Nanobody mutations against a carboxypeptidase-like protein

The target was a carboxypeptidase-like protein from Flavobacteriaceae.

Target sequence: MKHIFLIFAFLSSAIMFAQDGATIKGNVLDLEANNTPLEMARVSIKETGDKTISDQEGNFTLKGLNPGTYTVSLSFVGYETKTIEVNVAANHTTQIKESLGANTLSLDALMLTLASSDKNETATITTASN

Starting nanobody, numbered sequentially along the chain: QVQLQESGGGLVQAGGSLRLSCAASGSTDNVLITGWYRQAPGKLRELVAAIFRTGITEYADSVKGRFTISRDNAKNTVYLQMNSLKAEDTAVYYCNALVDEDWRFQSYWGQGTQVTVSS

All structures and binding changes described here were computed predictions, not experimental observations.

The first mutant combined p.Glu58Lys in CDR2 with p.Gln106Leu in CDR3. Glu58 had only grazed target Leu107, and Gln106 had rested against target Thr122. The mutant ranked far higher and became the working design. Lys58 formed a salt bridge with target Asp108, while Leu106 lay against target Thr122 and Thr124. Reversing the charge near an acidic residue and covering more threonine surface could both have helped.

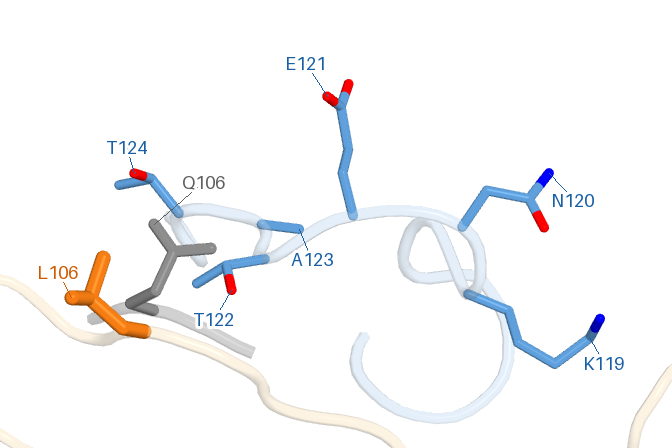
The p.Gln106Leu site near target Thr122 and Thr124, with the old side chain gray, the new one orange and target residues blue. Only one of the repeated predictions is pictured each time, with dashes for its possible hydrogen bonds; only those that persist from model to model count as bonds in the text.

Next, p.Thr54Arg in CDR2 was paired with the reversion p.Leu106Gln. Thr54 had touched target Phe76, and Leu106 the two target threonines. This pair was predicted to be strongly deleterious. Arg54 hydrogen-bonded to target Thr36 and the Pro37 backbone, but Gln106 made only marginal contact. The new bonds apparently did not repay the lost packing.

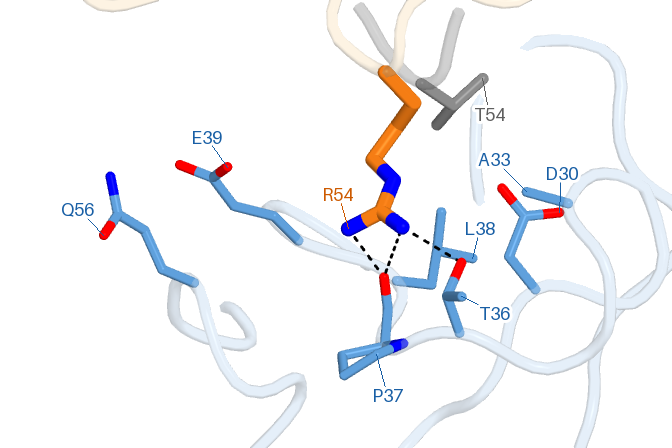
The p.Thr54Arg site with target Thr36 and Pro37.

Two CDR3 mutations, p.Leu98Val and p.Phe105His, followed. Leu98 had contacted target Val77, Leu114 and Ile125, and Phe105 target Arg42, Val77, Ile125 and Thr127. The mutant was inferior by the score. Val98 no longer reached target Val77, and His105 lost target Thr127. A shorter side chain and a more polar ring probably suited this largely hydrophobic patch less well.

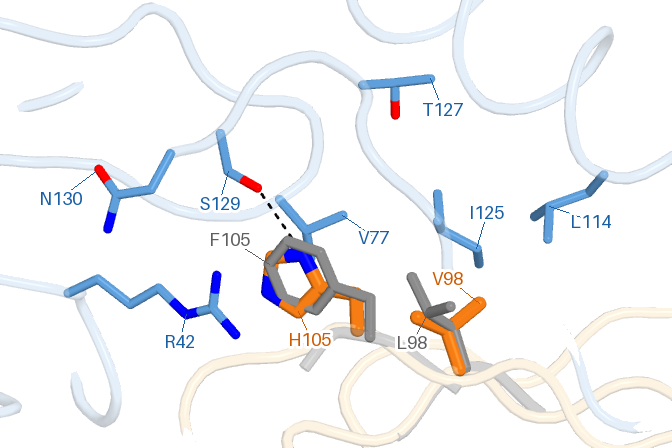
Mutations p.Phe105His and p.Leu98Val with target Val77, Leu114 and Ile125.

In CDR2, p.Arg53Lys was combined with p.Thr54Ile. Arg53 had formed a salt bridge with target Glu39 and touched Met40, while Thr54 had met target Phe76. The result ranked far below the working design. Lys53 kept only the methionine contact, and Ile54 touched target Leu38 and Phe76. The missing salt bridge or the replacement of a small polar threonine might have mattered, but neither was tested alone.

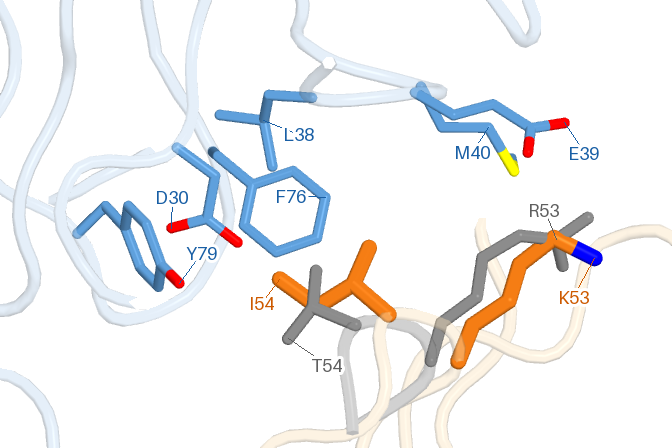
Mutations p.Thr54Ile and p.Arg53Lys with target Leu38, Glu39 and Phe76.

Another mutant carried p.Asp29Tyr in CDR1 and p.Phe105Gly. Asp29 had brushed target Met40, and the Phe105 ring had sat among target Arg42, Val77, Ile125 and Thr127. The pair was predicted to destabilize the complex greatly. Tyr29 found no lasting partner, and Gly105 retained only the backbone hydrogen bond to target Ile125. Removing the ring probably left a gap, and glycine may have loosened the loop.

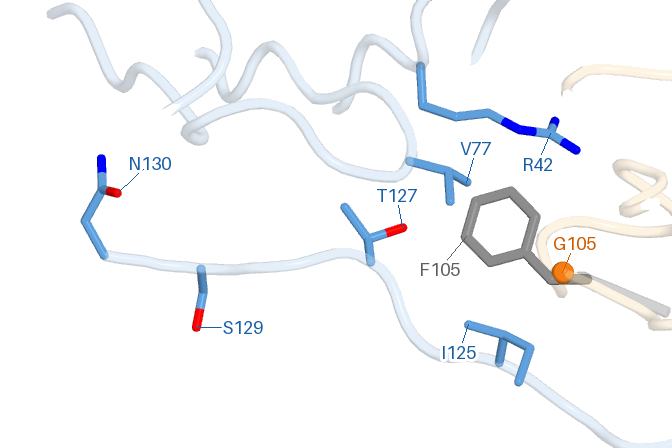
The p.Phe105Gly site with target Arg42, Val77 and Ile125.

Mutations p.Ile56Gly in CDR2 and p.Ser107Gly in CDR3 were tried together. Ile56 had leaned on target Glu32 and Tyr79, while Ser107 had hydrogen-bonded to target Ser117 and the Ala123 backbone and touched Ile125. This mutant ranked much worse. Of those contacts, only the backbone bond survived. Lost packing and added flexibility were plausible causes.

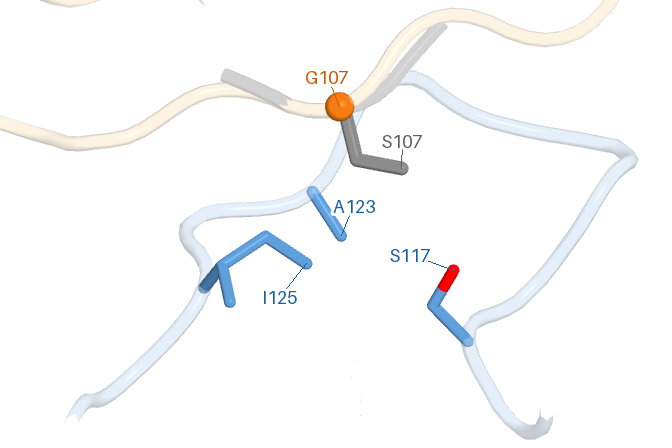
The p.Ser107Gly site with target Ser117, Ala123 and Ile125.

Then p.Leu98Val returned alongside p.Phe105Ala, replacing two residues that had shared target Val77 and Ile125. The combination ranked lower than the working design. Val98 touched only target Leu114, and Ala105 kept just the backbone bond to target Ile125. The smaller side chains probably left the hydrophobic patch underfilled, despite new contacts from binder Asp100 and Arg104.

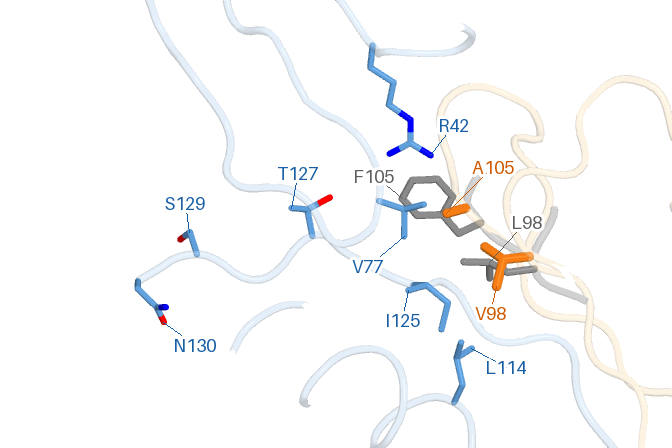
Mutations p.Phe105Ala and p.Leu98Val with target Val77, Leu114 and Ile125.

Also in CDR3, p.Asn96Leu accompanied p.Leu98Ile. Asn96 had scarcely reached target Ser117, whereas Leu98 had spanned target Val77, Leu114 and Ile125. By the score, the mutant was far inferior. Leu96 made no persistent contact, Ile98 kept only target Leu114, and the bridge from binder Lys58 to target Asp108 disappeared. Isoleucine's branching near the backbone may have fitted poorly, though Leu96 could also have shifted the loop.

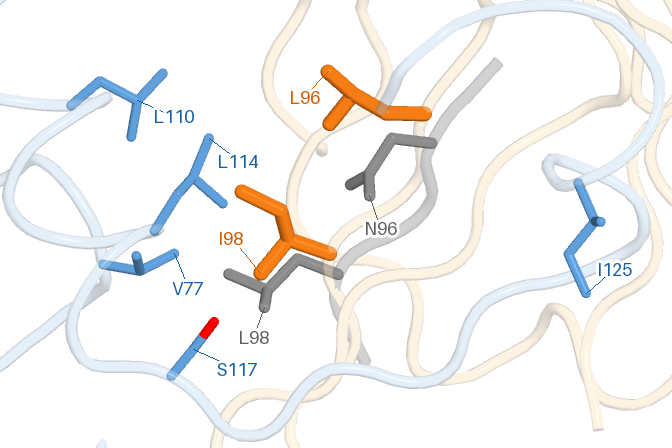
Mutations p.Leu98Ile and p.Asn96Leu with target Leu114, Ser117 and Ile125.

The next pair was p.Asn30Asp in CDR1 and p.Leu98Met. Asn30 had rested on target Met40, and Leu98 on the hydrophobic patch. A large destabilization of the complex was predicted. Asp30 only skimmed target Met40, while Met98 held target Val77 and Leu114 but lost Ile125. A charge beside a nonpolar residue and a more flexible side chain in the patch could each have been costly.

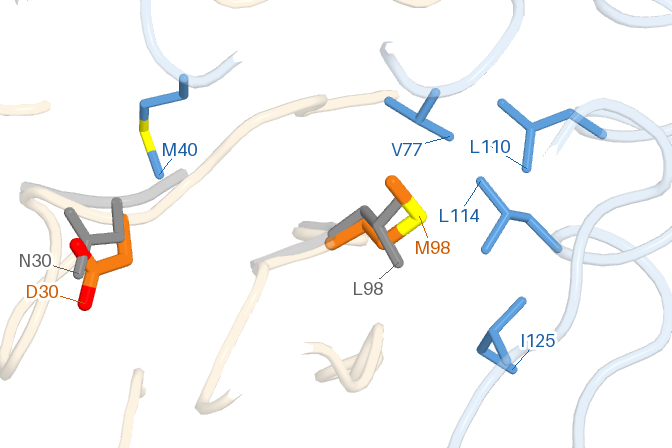
Mutations p.Leu98Met and p.Asn30Asp with target Met40, Val77 and Leu114.

Two aromatic residues were changed by p.Phe52Tyr in CDR2 and p.Tyr108Ser in CDR3. Phe52 had lain against the target's helical Leu107, Leu110 and Met111, and Tyr108 against target Thr122. The mutant ranked worse. Tyr52 exchanged target Leu110 for Phe76, and Ser108 hydrogen-bonded to target Thr122. An added hydroxyl may have suited the nonpolar helix face poorly, although the effect of Ser108 was not separated.

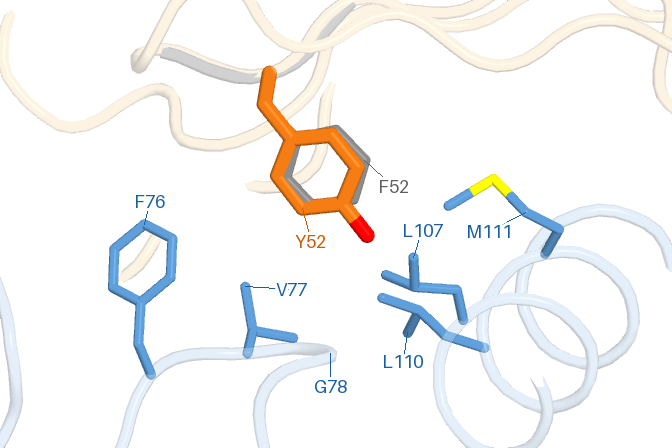
The p.Phe52Tyr site with target Phe76, Leu107, Leu110 and Met111.

Mutation p.Leu98Phe was then joined by p.Asp100Tyr in CDR3. Leu98 had occupied the hydrophobic patch, and Asp100 had formed a salt bridge with target Arg42. Together they were predicted to be highly deleterious. Phe98 added target Leu110, and Tyr100 touched target Met40, Arg42 and Ile53, but the salt bridge was gone and binder Leu32 and Ile33 lost target Val77. The bulky rings may have displaced their neighbors while sacrificing a useful charge pair.

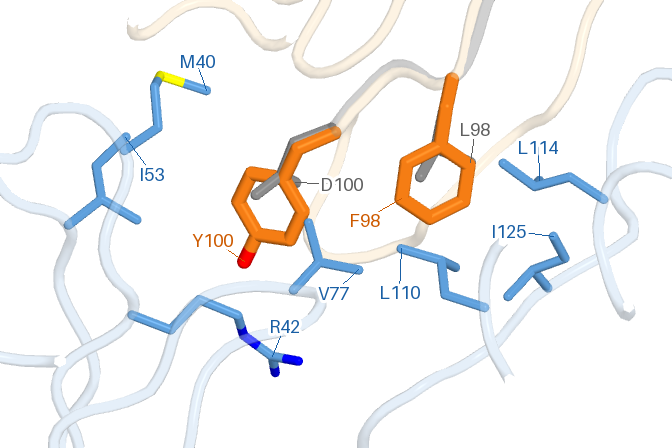
Mutations p.Leu98Phe and p.Asp100Tyr with target Arg42, Val77 and Leu110.

A further mutant contained p.Leu98Glu and p.Ser107His. Leu98 had contacted target Val77, Leu114 and Ile125, and Ser107 target Ser117, Ala123 and Ile125. It ranked far lower. The binder could not be placed reliably, so no new contacts could be assigned. Burying a carboxylate among hydrocarbons or crowding the serine site remained conjectures.

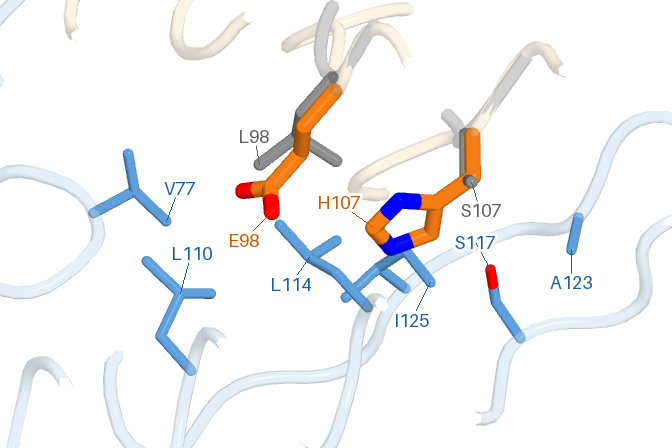
Mutations p.Ser107His and p.Leu98Glu laid onto the earlier design's pose, with target Leu114, Ser117 and Ile125.

Mutations p.Arg53Val and p.Phe105Tyr came next. Arg53 had paired with target Glu39 and touched Met40, while Phe105 had met target Arg42, Val77, Ile125 and Thr127. The mutant was superior by the score and became the working design. Val53 rested against target Phe76, and binder Thr54 gained target Leu38. Tyr105 kept most of the ring's contacts, hydrogen-bonded to target Arg42 and reached Asn130 instead of Thr127. Either the new CDR2 packing or the added hydrogen bond could have helped, and the Glu39 salt bridge was dispensable in this combination.

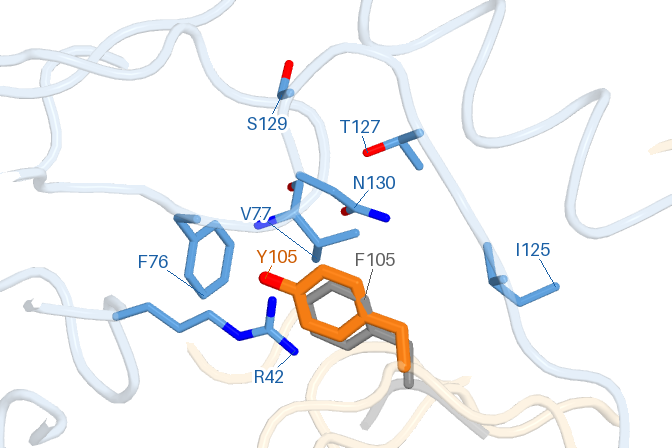
The p.Phe105Tyr site with target Arg42, Val77, Ile125 and Asn130.

On that background, p.Leu32Val in CDR1 was paired with p.Tyr105Glu. Leu32 had touched target Met40 and Val77, and Tyr105 target Arg42, Val77, Ile125 and Asn130. The pair ranked much worse. Val32 added target Phe76, and Glu105 formed a salt bridge with target Arg42 but lost Val77, Asn130 and the backbone bond to Ile125. A charge pair apparently could not replace the aromatic packing, though Val32 may have contributed.

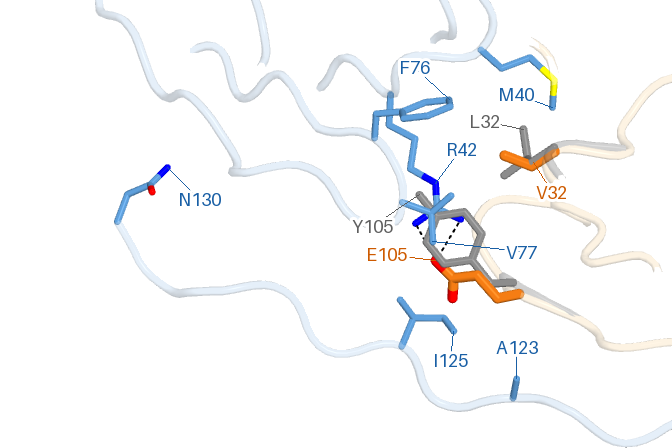
Mutations p.Tyr105Glu and p.Leu32Val with target Arg42, Val77 and Ile125.

Within CDR3, p.Val99Ala was combined with p.Arg104Glu. Val99 had lacked a consistent target contact, and Arg104 had only grazed target Arg42. The mutations were predicted to be neutral and were not kept. Ala99 likewise had no partner, while Glu104 hydrogen-bonded to target Thr124. That bond may have offered little over bonding to water.

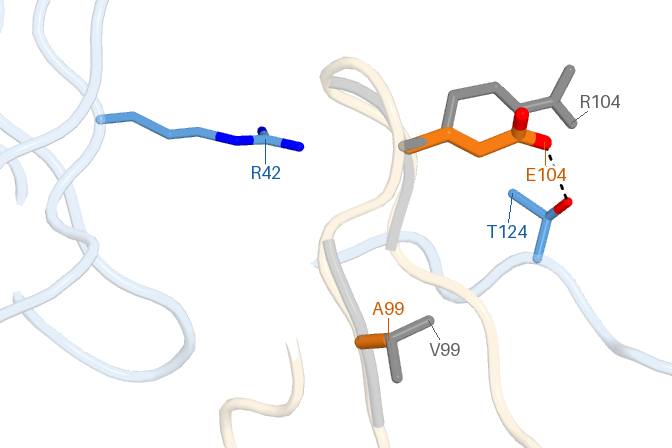
Mutations p.Arg104Glu and p.Val99Ala with target Arg42 and Thr124.

Mutation p.Arg104Glu was also tried with p.Ser107Ala. Arg104 had made little contact, whereas Ser107 had engaged target Ser117, Ala123 and Ile125. The mutant ranked about level with the working design, which was retained. Glu104 again bonded to target Thr124, and Ala107 lost the bond to target Ser117 but kept the other contacts. This suggested that a small side chain mattered more here than its hydroxyl.

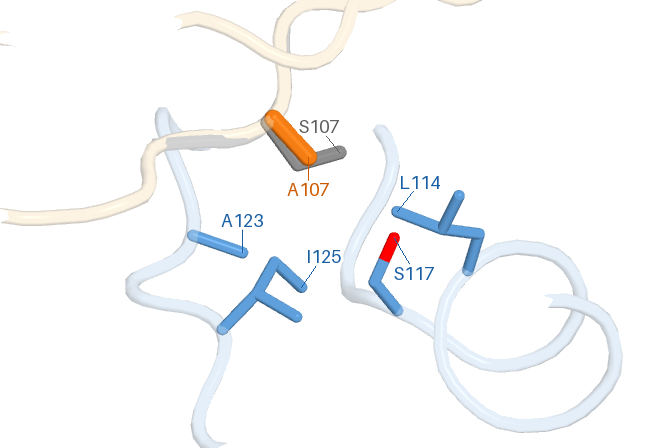
The p.Ser107Ala site with target Ser117, Ala123 and Ile125.

Mutations p.Asp29His and p.Tyr108Thr replaced residues that had brushed target Met40 and rested on target Thr122, respectively. The ranking was essentially unchanged, and neither was carried forward. His29 and Thr108 made only glancing contact with those same partners, suggesting that both positions were peripheral.

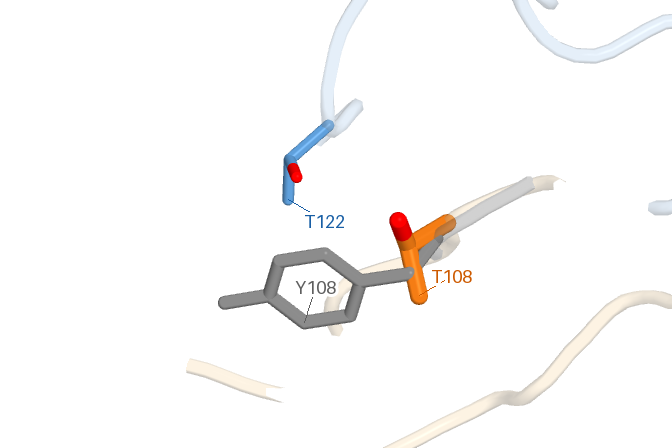
The p.Tyr108Thr site with target Thr122.

The best design overall carried p.Arg53Val, p.Glu58Lys, p.Phe105Tyr and p.Gln106Leu. It ranked far higher than the starting nanobody, and its interface was predicted with confidence.

Final sequence: QVQLQESGGGLVQAGGSLRLSCAASGSTDNVLITGWYRQAPGKLRELVAAIFVTGITKYADSVKGRFTISRDNAKNTVYLQMNSLKAEDTAVYYCNALVDEDWRYLSYWGQGTQVTVSS

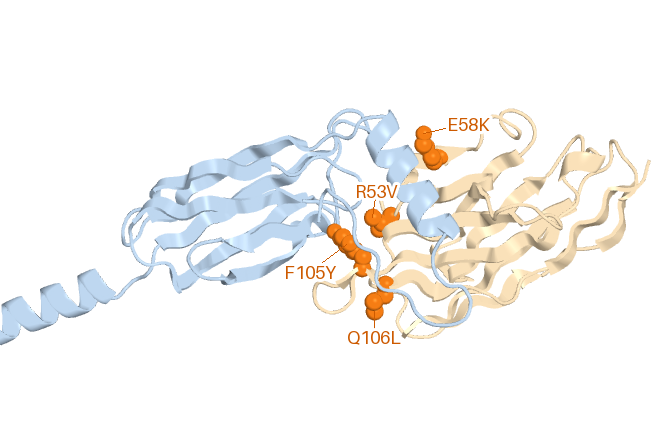
The whole final complex, with the target pale blue, the binder pale orange and side chains differing from the start as orange spheres.

Because mutations came in pairs, individual preferences remained inferences. The predictions favored a binder that covered target Val77, Leu114 and Ile125 with leucine at position 98 and phenylalanine or tyrosine at 105, the tyrosine also bonding to target Arg42. They favored complementary charges, with binder Lys58 facing target Asp108 and binder Asp100 facing target Arg42. Around these, they favored nonpolar packing from binder Phe52 on target Leu107 and Met111, binder Val53 on target Phe76, and binder Leu106 on target Thr122 and Thr124, while retaining binder Thr54, Ile56 and serine or alanine at 107.

The predictions disfavored every mutant that replaced binder Leu98, removed the ring at 105 or put glycine at a contact position. New hydrogen bonds or salt bridges generally did not compensate when established hydrophobic packing was lost.